The target was small ribosomal subunit protein uS15 from Spiroplasma.

Target sequence: MDEKTYESLIKEFRLNDKDTGSTAVQIINLTRRILELTEHVKVQKKDVPAKRTLLKLVATRKTYLKYLKTQSLDKYSYEDLIKALGLKR

Starting nanobody, numbered sequentially along the chain: QVQLQESGGGLVEAGGSLRLSCLGSGLTDGLFAMGWFRQAPGKEREFVASIGSRSGSTNYADSVKGRFTISRDNAKNTVYLQMSSLKPEDTAVYYCAGRSFLGWAVWGQGTQVTVSS

Folding the sequences together gives this model.
Amino acid sequence: MDEKTYESLIKEFRLNDKDTGSTAVQIINLTRRILELTEHVKVQKKDVPAKRTLLKLVATRKTYLKYLKTQSLDKYSYEDLIKALGLKR
Amino acid sequence: QVQLQESGGGLVEAGGSLRLSCLGSGLTDGLFAMGWFRQAPGKEREFVASIGSRSGSTNYADSVKGRFTISRDNAKNTVYLQMSSLKPEDTAVYYCAGRSFLGWAVWGQGTQVTVSS
């Protein structure tokens, strides 16, 4: 995920200009890390610690997605975020 | 798949105005920004303007600031480019594009804008 795409996603889903920690922002941050680490393990196939970290990040994002789905969202829907990130239901 | 359809291109005299339209989905199809690009003959495609699908935040290339305005109508799933004070240098094929997490990934067919001197 390139920097311009990341900035655009954050701007679209943050609660306000000062939001650095909301569930949606954390999901976007996790998704960026997952994509970066996915590319790393494709090149460094014997990096078992990195593969473990990747699985942990995916599980953490799943937990945050479950929490977000239960929230009353005003400016966007849960579906809007998962589609913008290319995620499945 | 999301499809973008431009309209409103044509021939206009220098100093004139033209409004381009782009029919297509936005945030509900995973497109969190919409934009306009243009390509003149023999040149690379260049960025013109963009607008956030939810935020409405706009960006413009320096060459069009003050002359072009991007806007959207979410009820009609349409993005507009209002072009004013047109110059012969603005002559190009104008493309509507949608931004996903993969970058500028969805493109229209383009509409010709020709500015005569």

All structures and outcomes here were computed rather than measured, so real binding may differ.

## Design 1

With p.Arg99Val + p.Gly103Arg in CDR3, predicted affinity fell sharply from that of the starting nanobody, the initial baseline. The binder's Arg99 had formed a salt bridge with target Asp2, packed against Lys4 and hydrogen-bonded to Thr5, while Gly103 only grazed target Thr5. Valine cannot make those polar interactions, and arginine added bulk at 103. Either could explain why no reliable pose emerged.

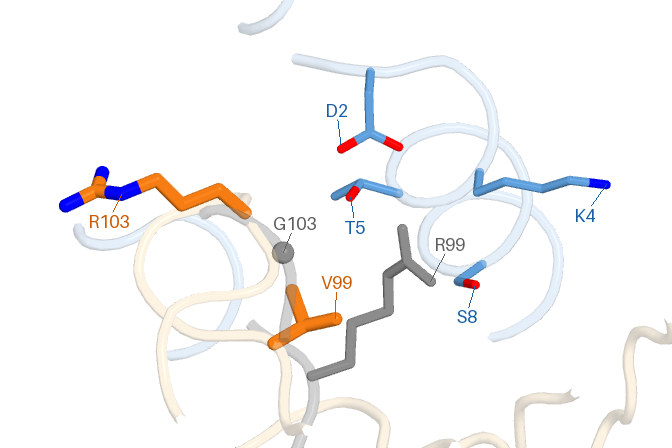
p.Arg99Val + p.Gly103Arg near target Asp2, Lys4 and Thr5, with old side chains gray, new ones orange and target residues blue. In every panel, a dashed line is a polar contact in that particular model; some don't hold up in repeat predictions, and the text doesn't count them.

## Design 2

The pair p.Gly52Asp + p.Phe101Pro also lowered predicted affinity steeply, leaving the pose uncertain. Binder Gly52, in CDR2, lay at the edge of target Glu12, where an aspartate might be repelled. Phe101 had rested on target Leu85 and Gly86, and proline may have distorted CDR3 there.

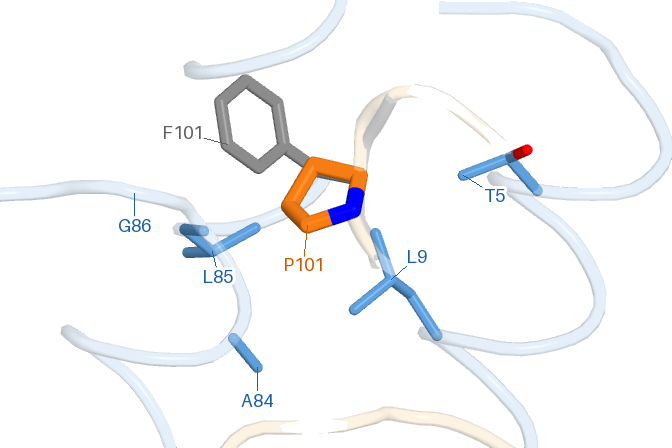
p.Phe101Pro laid onto the baseline pose, near target Leu85 and Gly86.

## Design 3

For p.Gly52His + p.Gly103Tyr, predicted affinity dropped a long way. These binder glycines had only brushed target Glu12 and Thr5, respectively. No dependable complex was modelled, perhaps because one or both sites lacked room for a ring.

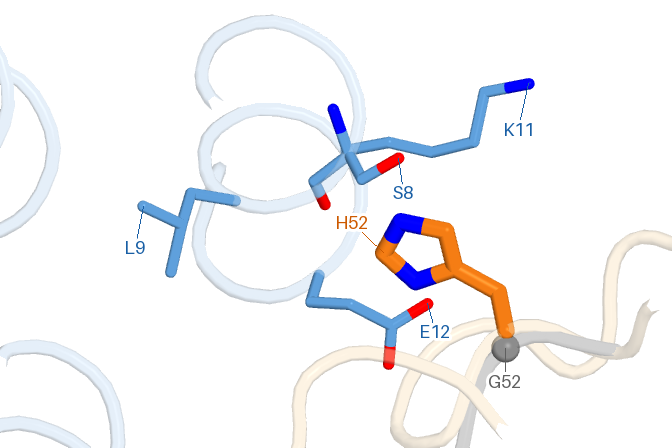
p.Gly52His laid onto the baseline pose, near target Lys11 and Glu12.

## Design 4

In CDR1, p.Gly30Asn + p.Phe32Val brought a clear fall in predicted affinity. Binder Gly30 had skimmed target Lys83 and Ala84, and Phe32 had covered Ser8, Leu9 and Glu12 on a target helix. Valine would cover less of that surface, though the asparagine could also account for the uncertain pose.

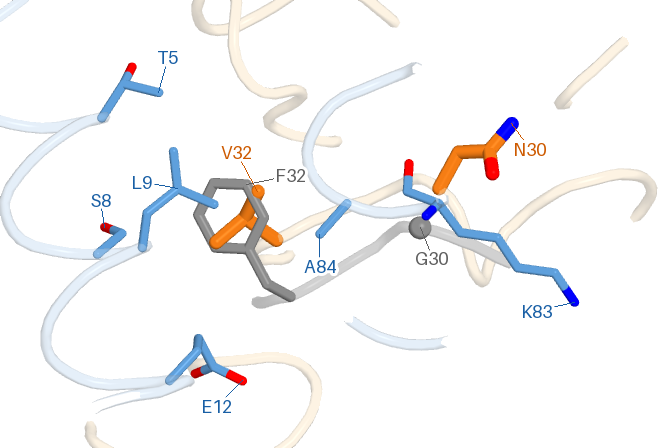
p.Gly30Asn + p.Phe32Val near target Ser8, Leu9, Glu12, Lys83 and Ala84.

## Design 5

On its own, p.Phe101Val raised predicted affinity greatly. Where phenylalanine had lain against target Leu85 and Gly86, valine packed against Met1, Leu35 and Leu85, suggesting that a compact branched side chain fitted this hydrophobic patch better.

Other contacts rearranged too. Binder Leu27 left target Phe13 and Asp80, and Thr28 lost its backbone hydrogen bond to target Lys83. In exchange, binder Gly30 bonded backbone to backbone with that lysine, Phe32 reached target Ala84, and Arg54 bonded to the backbone of target Lys75. This became the baseline.

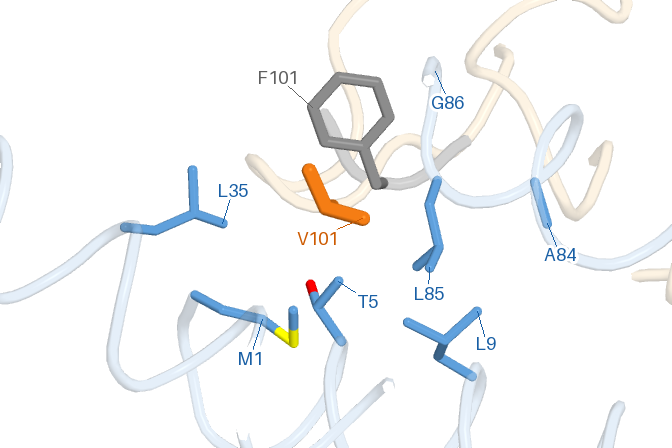
p.Phe101Val among target Met1, Leu35, Leu85 and Gly86.

## Design 6

Combining p.Thr28Lys + p.Arg54Asp sent predicted affinity far below the new baseline, with no credible pose. Binder Arg54 had hydrogen-bonded to the backbone of target Glu12 and Lys75 and packed against Tyr76 and Asp80. Aspartate would put negative charge near target Glu12 and Asp80, while lysine at 28 would put positive charge near target Lys83. Either repulsion may have contributed.

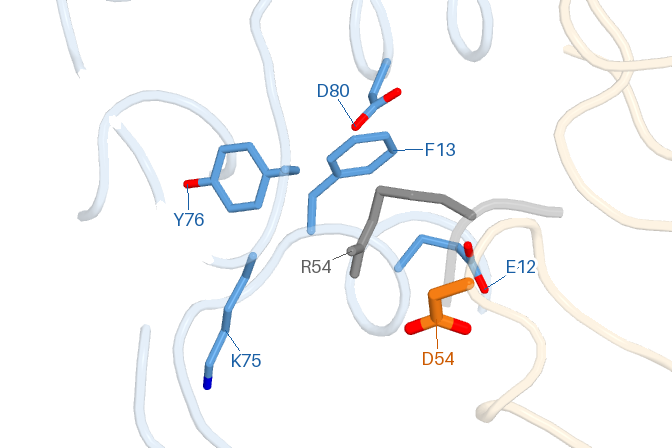
p.Arg54Asp laid onto the baseline pose, near target Glu12, Lys75, Tyr76 and Asp80.

## Design 7

After p.Phe32Tyr + p.Ser53Gln, predicted affinity was lower. The tyrosine kept phenylalanine's packing on target Thr5, Ser8, Leu9 and Ala84 and added hydrogen bonds to Ser8 and the Thr5 backbone. Binder Arg99 also gained a bond to target Thr5, while Gln53, like the serine, hardly met target Glu12. These contacts do not explain the fall, a reminder that extra hydrogen bonds need not improve a design.

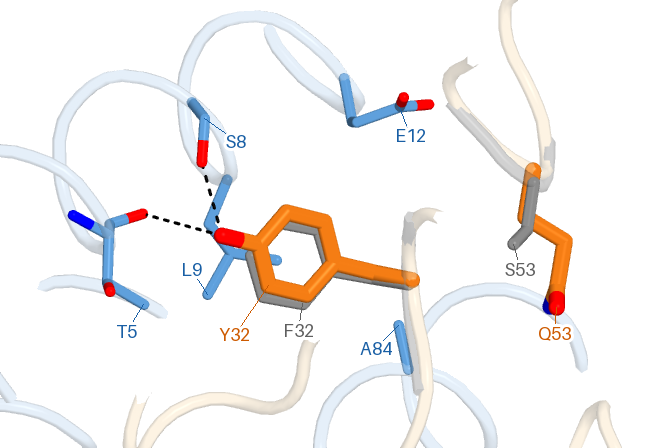
p.Phe32Tyr + p.Ser53Gln near target Thr5, Ser8, Leu9, Glu12 and Ala84.

## Design 8

The mutations p.Gly30Leu + p.Arg99Asn cut predicted affinity heavily and left the placement unresolved. Binder Gly30 had made the backbone bond to target Lys83, a close approach that leucine might obstruct. Arg99 had bonded to the backbone of target Lys4 and lain along Thr5 and Ser8, which the shorter asparagine might not reach.

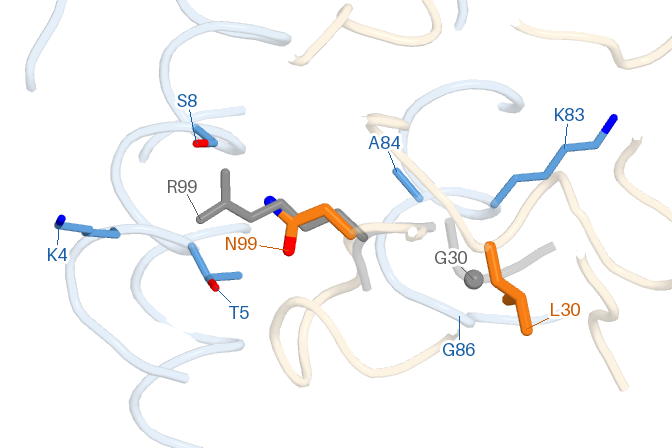
p.Gly30Leu + p.Arg99Asn near target Lys4, Thr5, Ser8 and Lys83.

## Design 9

With p.Asp29Arg, predicted affinity held about level. The binder's aspartate had made only glancing contact with target Lys83, whereas arginine hydrogen-bonded to the backbone of target Leu87. Nearby target lysines may have offset that bond by repelling the new positive charge. The baseline kept Asp29.

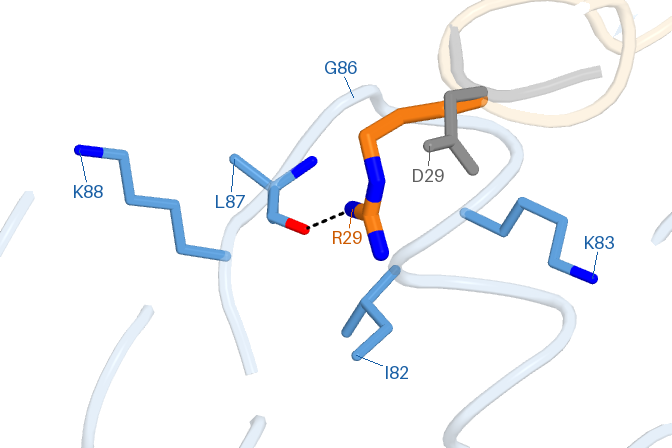
p.Asp29Arg near target Lys83, Leu87 and Lys88.

## Design 10

Introducing p.Asp29Glu + p.Ser100Glu caused a large fall in predicted affinity, and no trustworthy pose remained. Binder Asp29 and Ser100 had scarcely met target Lys83 and Thr5, respectively, so lost contacts offer little explanation. The first mutation conserved charge, which casts some suspicion on the new acid in CDR3.

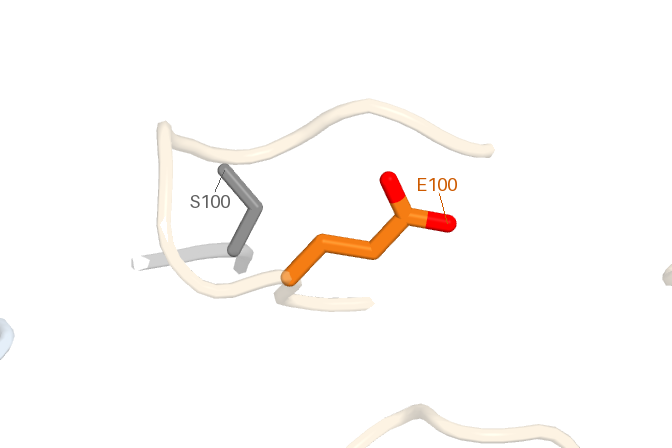
p.Ser100Glu, with no target residue close enough to be drawn.

## Design 11

For p.Phe32Tyr + p.Val101Thr, the drop in predicted affinity was severe. Binder Phe32 had packed on target Thr5, Ser8, Leu9 and Ala84, and Val101 on Met1, Leu35 and Leu85. Tyr32 had allowed a defined pose in design 7, so its absence here points tentatively to Thr101. Threonine has valine's shape but would bring a hydroxyl into the hydrophobic patch.

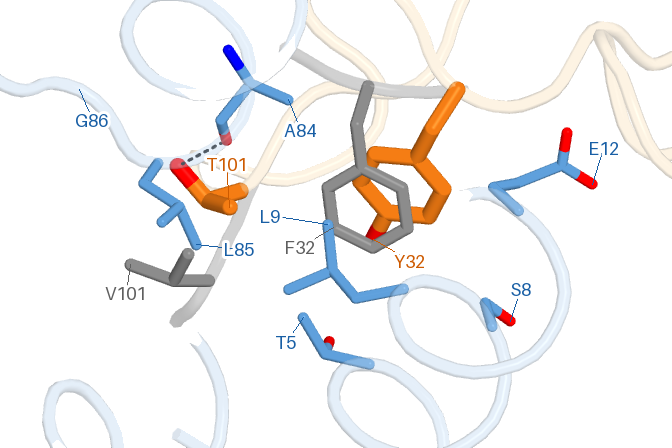
p.Phe32Tyr + p.Val101Thr near target Thr5, Ser8, Leu9, Ala84 and Leu85.

## Design 12

The single mutation p.Gly103Ser lowered predicted affinity drastically, with no convincing pose. The binder's glycine had only skirted target Asp2 and Thr5. Together with the arginine and tyrosine variants, this suggested that the site either had no space for a side chain or needed a backbone conformation that glycine adopts most easily.

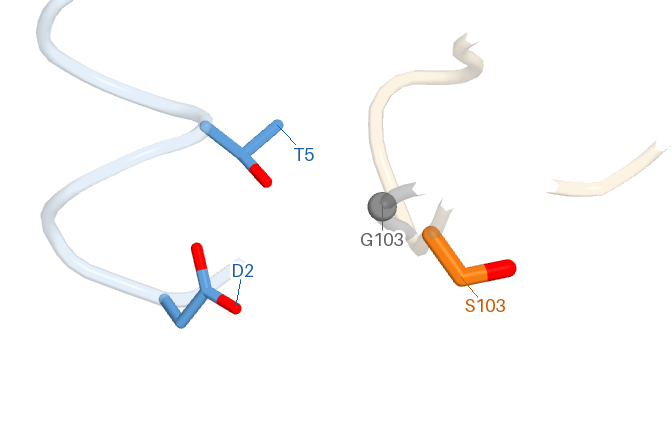
p.Gly103Ser near target Asp2 and Thr5.

## Design 13

With p.Arg54Leu + p.Ser55Thr in CDR2, predicted affinity rose. Leu54 gave up arginine's bonds to the target backbone but kept its own backbone bond to target Glu12, and its packing extended from Tyr76 and Asp80 to include Glu12, Phe13 and Lys75. A neutral hydrophobic side chain plausibly suited those rings and the neighboring lysine.

Thr55 preserved serine's hydrogen bonds and packing with target Glu12, and binder Ser53 gained a backbone bond to the same glutamate. The mutations were not tested separately, and both entered the baseline.

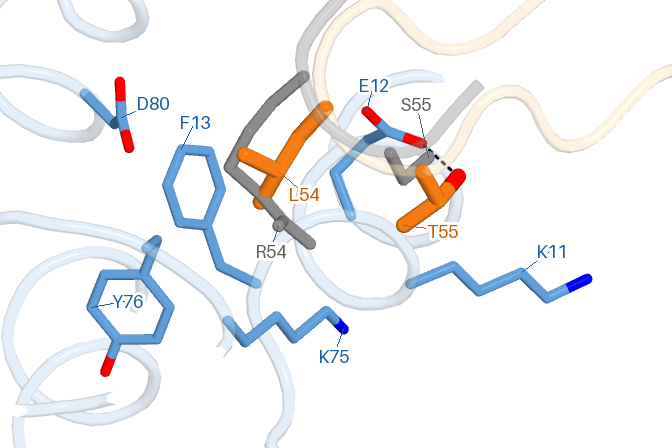
p.Arg54Leu + p.Ser55Thr near target Glu12, Phe13, Lys75, Tyr76 and Asp80.

## Design 14

Adding p.Asp29Tyr + p.Ser53Leu lifted predicted affinity further. Where aspartate had just grazed target Lys83, tyrosine packed against Lys83, Gly86 and Leu87 and hydrogen-bonded to the Leu87 backbone. Leu53 simply retained the backbone bond to target Glu12. The visible gains were at 29, although a contribution from Leu53 could not be excluded. Both were carried forward.

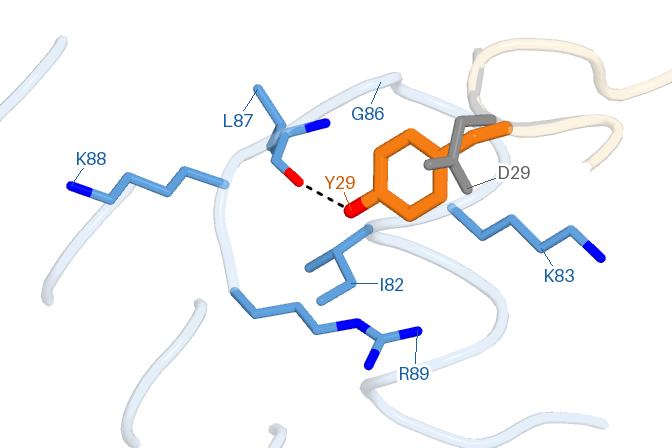
p.Asp29Tyr near target Lys83, Gly86 and Leu87.

## Design 15

Against that baseline, p.Tyr29Ser + p.Thr55Gly reduced predicted affinity sharply. Ser29 lost the ring's packing and the bond to target Leu87, keeping only a faint contact with Lys83. Gly55 held the backbone bond to target Glu12 but lost threonine's side-chain bond and packing. Binder Thr28 now packed on target Lys83, apparently too little to compensate.

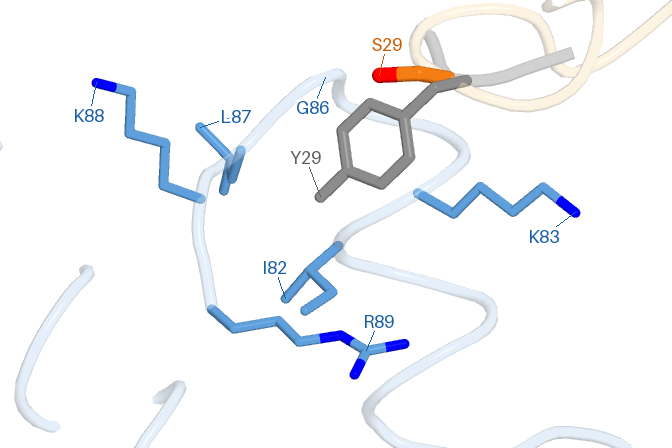
p.Tyr29Ser near target Lys83, Gly86 and Leu87.

## Design 16

Alone, p.Tyr29Leu produced a steep fall in predicted affinity. Leucine made no stable contact in place of tyrosine's hold on target Lys83, Gly86 and Leu87, and the pose shifted. Binder Thr28 and Gly30 lost their hydrogen bonds to target Lys83, and Phe32 left target Ala84. Hydrophobicity alone seemed insufficient at 29, where tyrosine may have steadied the whole CDR1 loop.

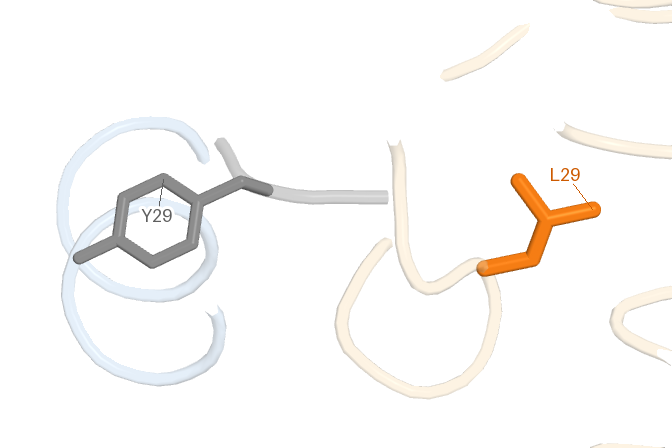
p.Tyr29Leu with the baseline binder laid onto the new pose and no target residue close enough to be drawn.

## What the predictions favored

Design 14 was the best overall, with a confidently modelled interface and predicted affinity far above the start. It carried p.Asp29Tyr + p.Ser53Leu + p.Arg54Leu + p.Ser55Thr + p.Phe101Val.

Final sequence: QVQLQESGGGLVEAGGSLRLSCLGSGLTYGLFAMGWFRQAPGKEREFVASIGLLTGSTNYADSVKGRFTISRDNAKNTVYLQMSSLKPEDTAVYYCAGRSVLGWAVWGQGTQVTVSS

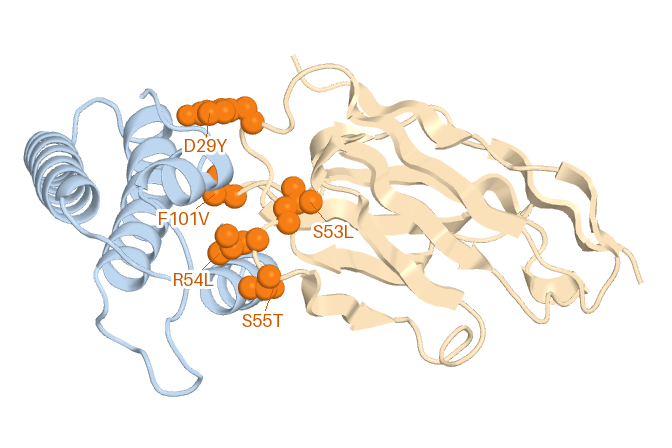
The final complex, with the target pale blue, the binder pale orange and side chains that differ from the start as orange spheres.

In CDR3, the predictions favored a compact nonpolar valine at 101 against target Met1, Leu35 and Leu85, with binder Leu102 also on Leu35. In CDR1, they favored tyrosine at 29, offering both a ring and a hydrogen bond to the target's Lys83 to Leu87 stretch. Binder Thr28 and Gly30 bonded to target Lys83, and Phe32 covered target Thr5, Ser8, Leu9 and Ala84. In CDR2, the preferred arrangement held target Glu12 with the backbone of binder residues 53 to 55 and a hydroxyl at 55, while Leu54 packed against target Phe13 and Tyr76.

The clearest things to avoid were replacing binder Gly103 and exchanging Tyr29 for leucine. With less certainty, since these mutations came in pairs, the predictions also disfavored replacing binder Gly30, Phe32, Gly52 or Arg99, which finally bonded to target Ser8. The same caution applied to acids at binder positions 54 and 100, and to threonine or proline at 101.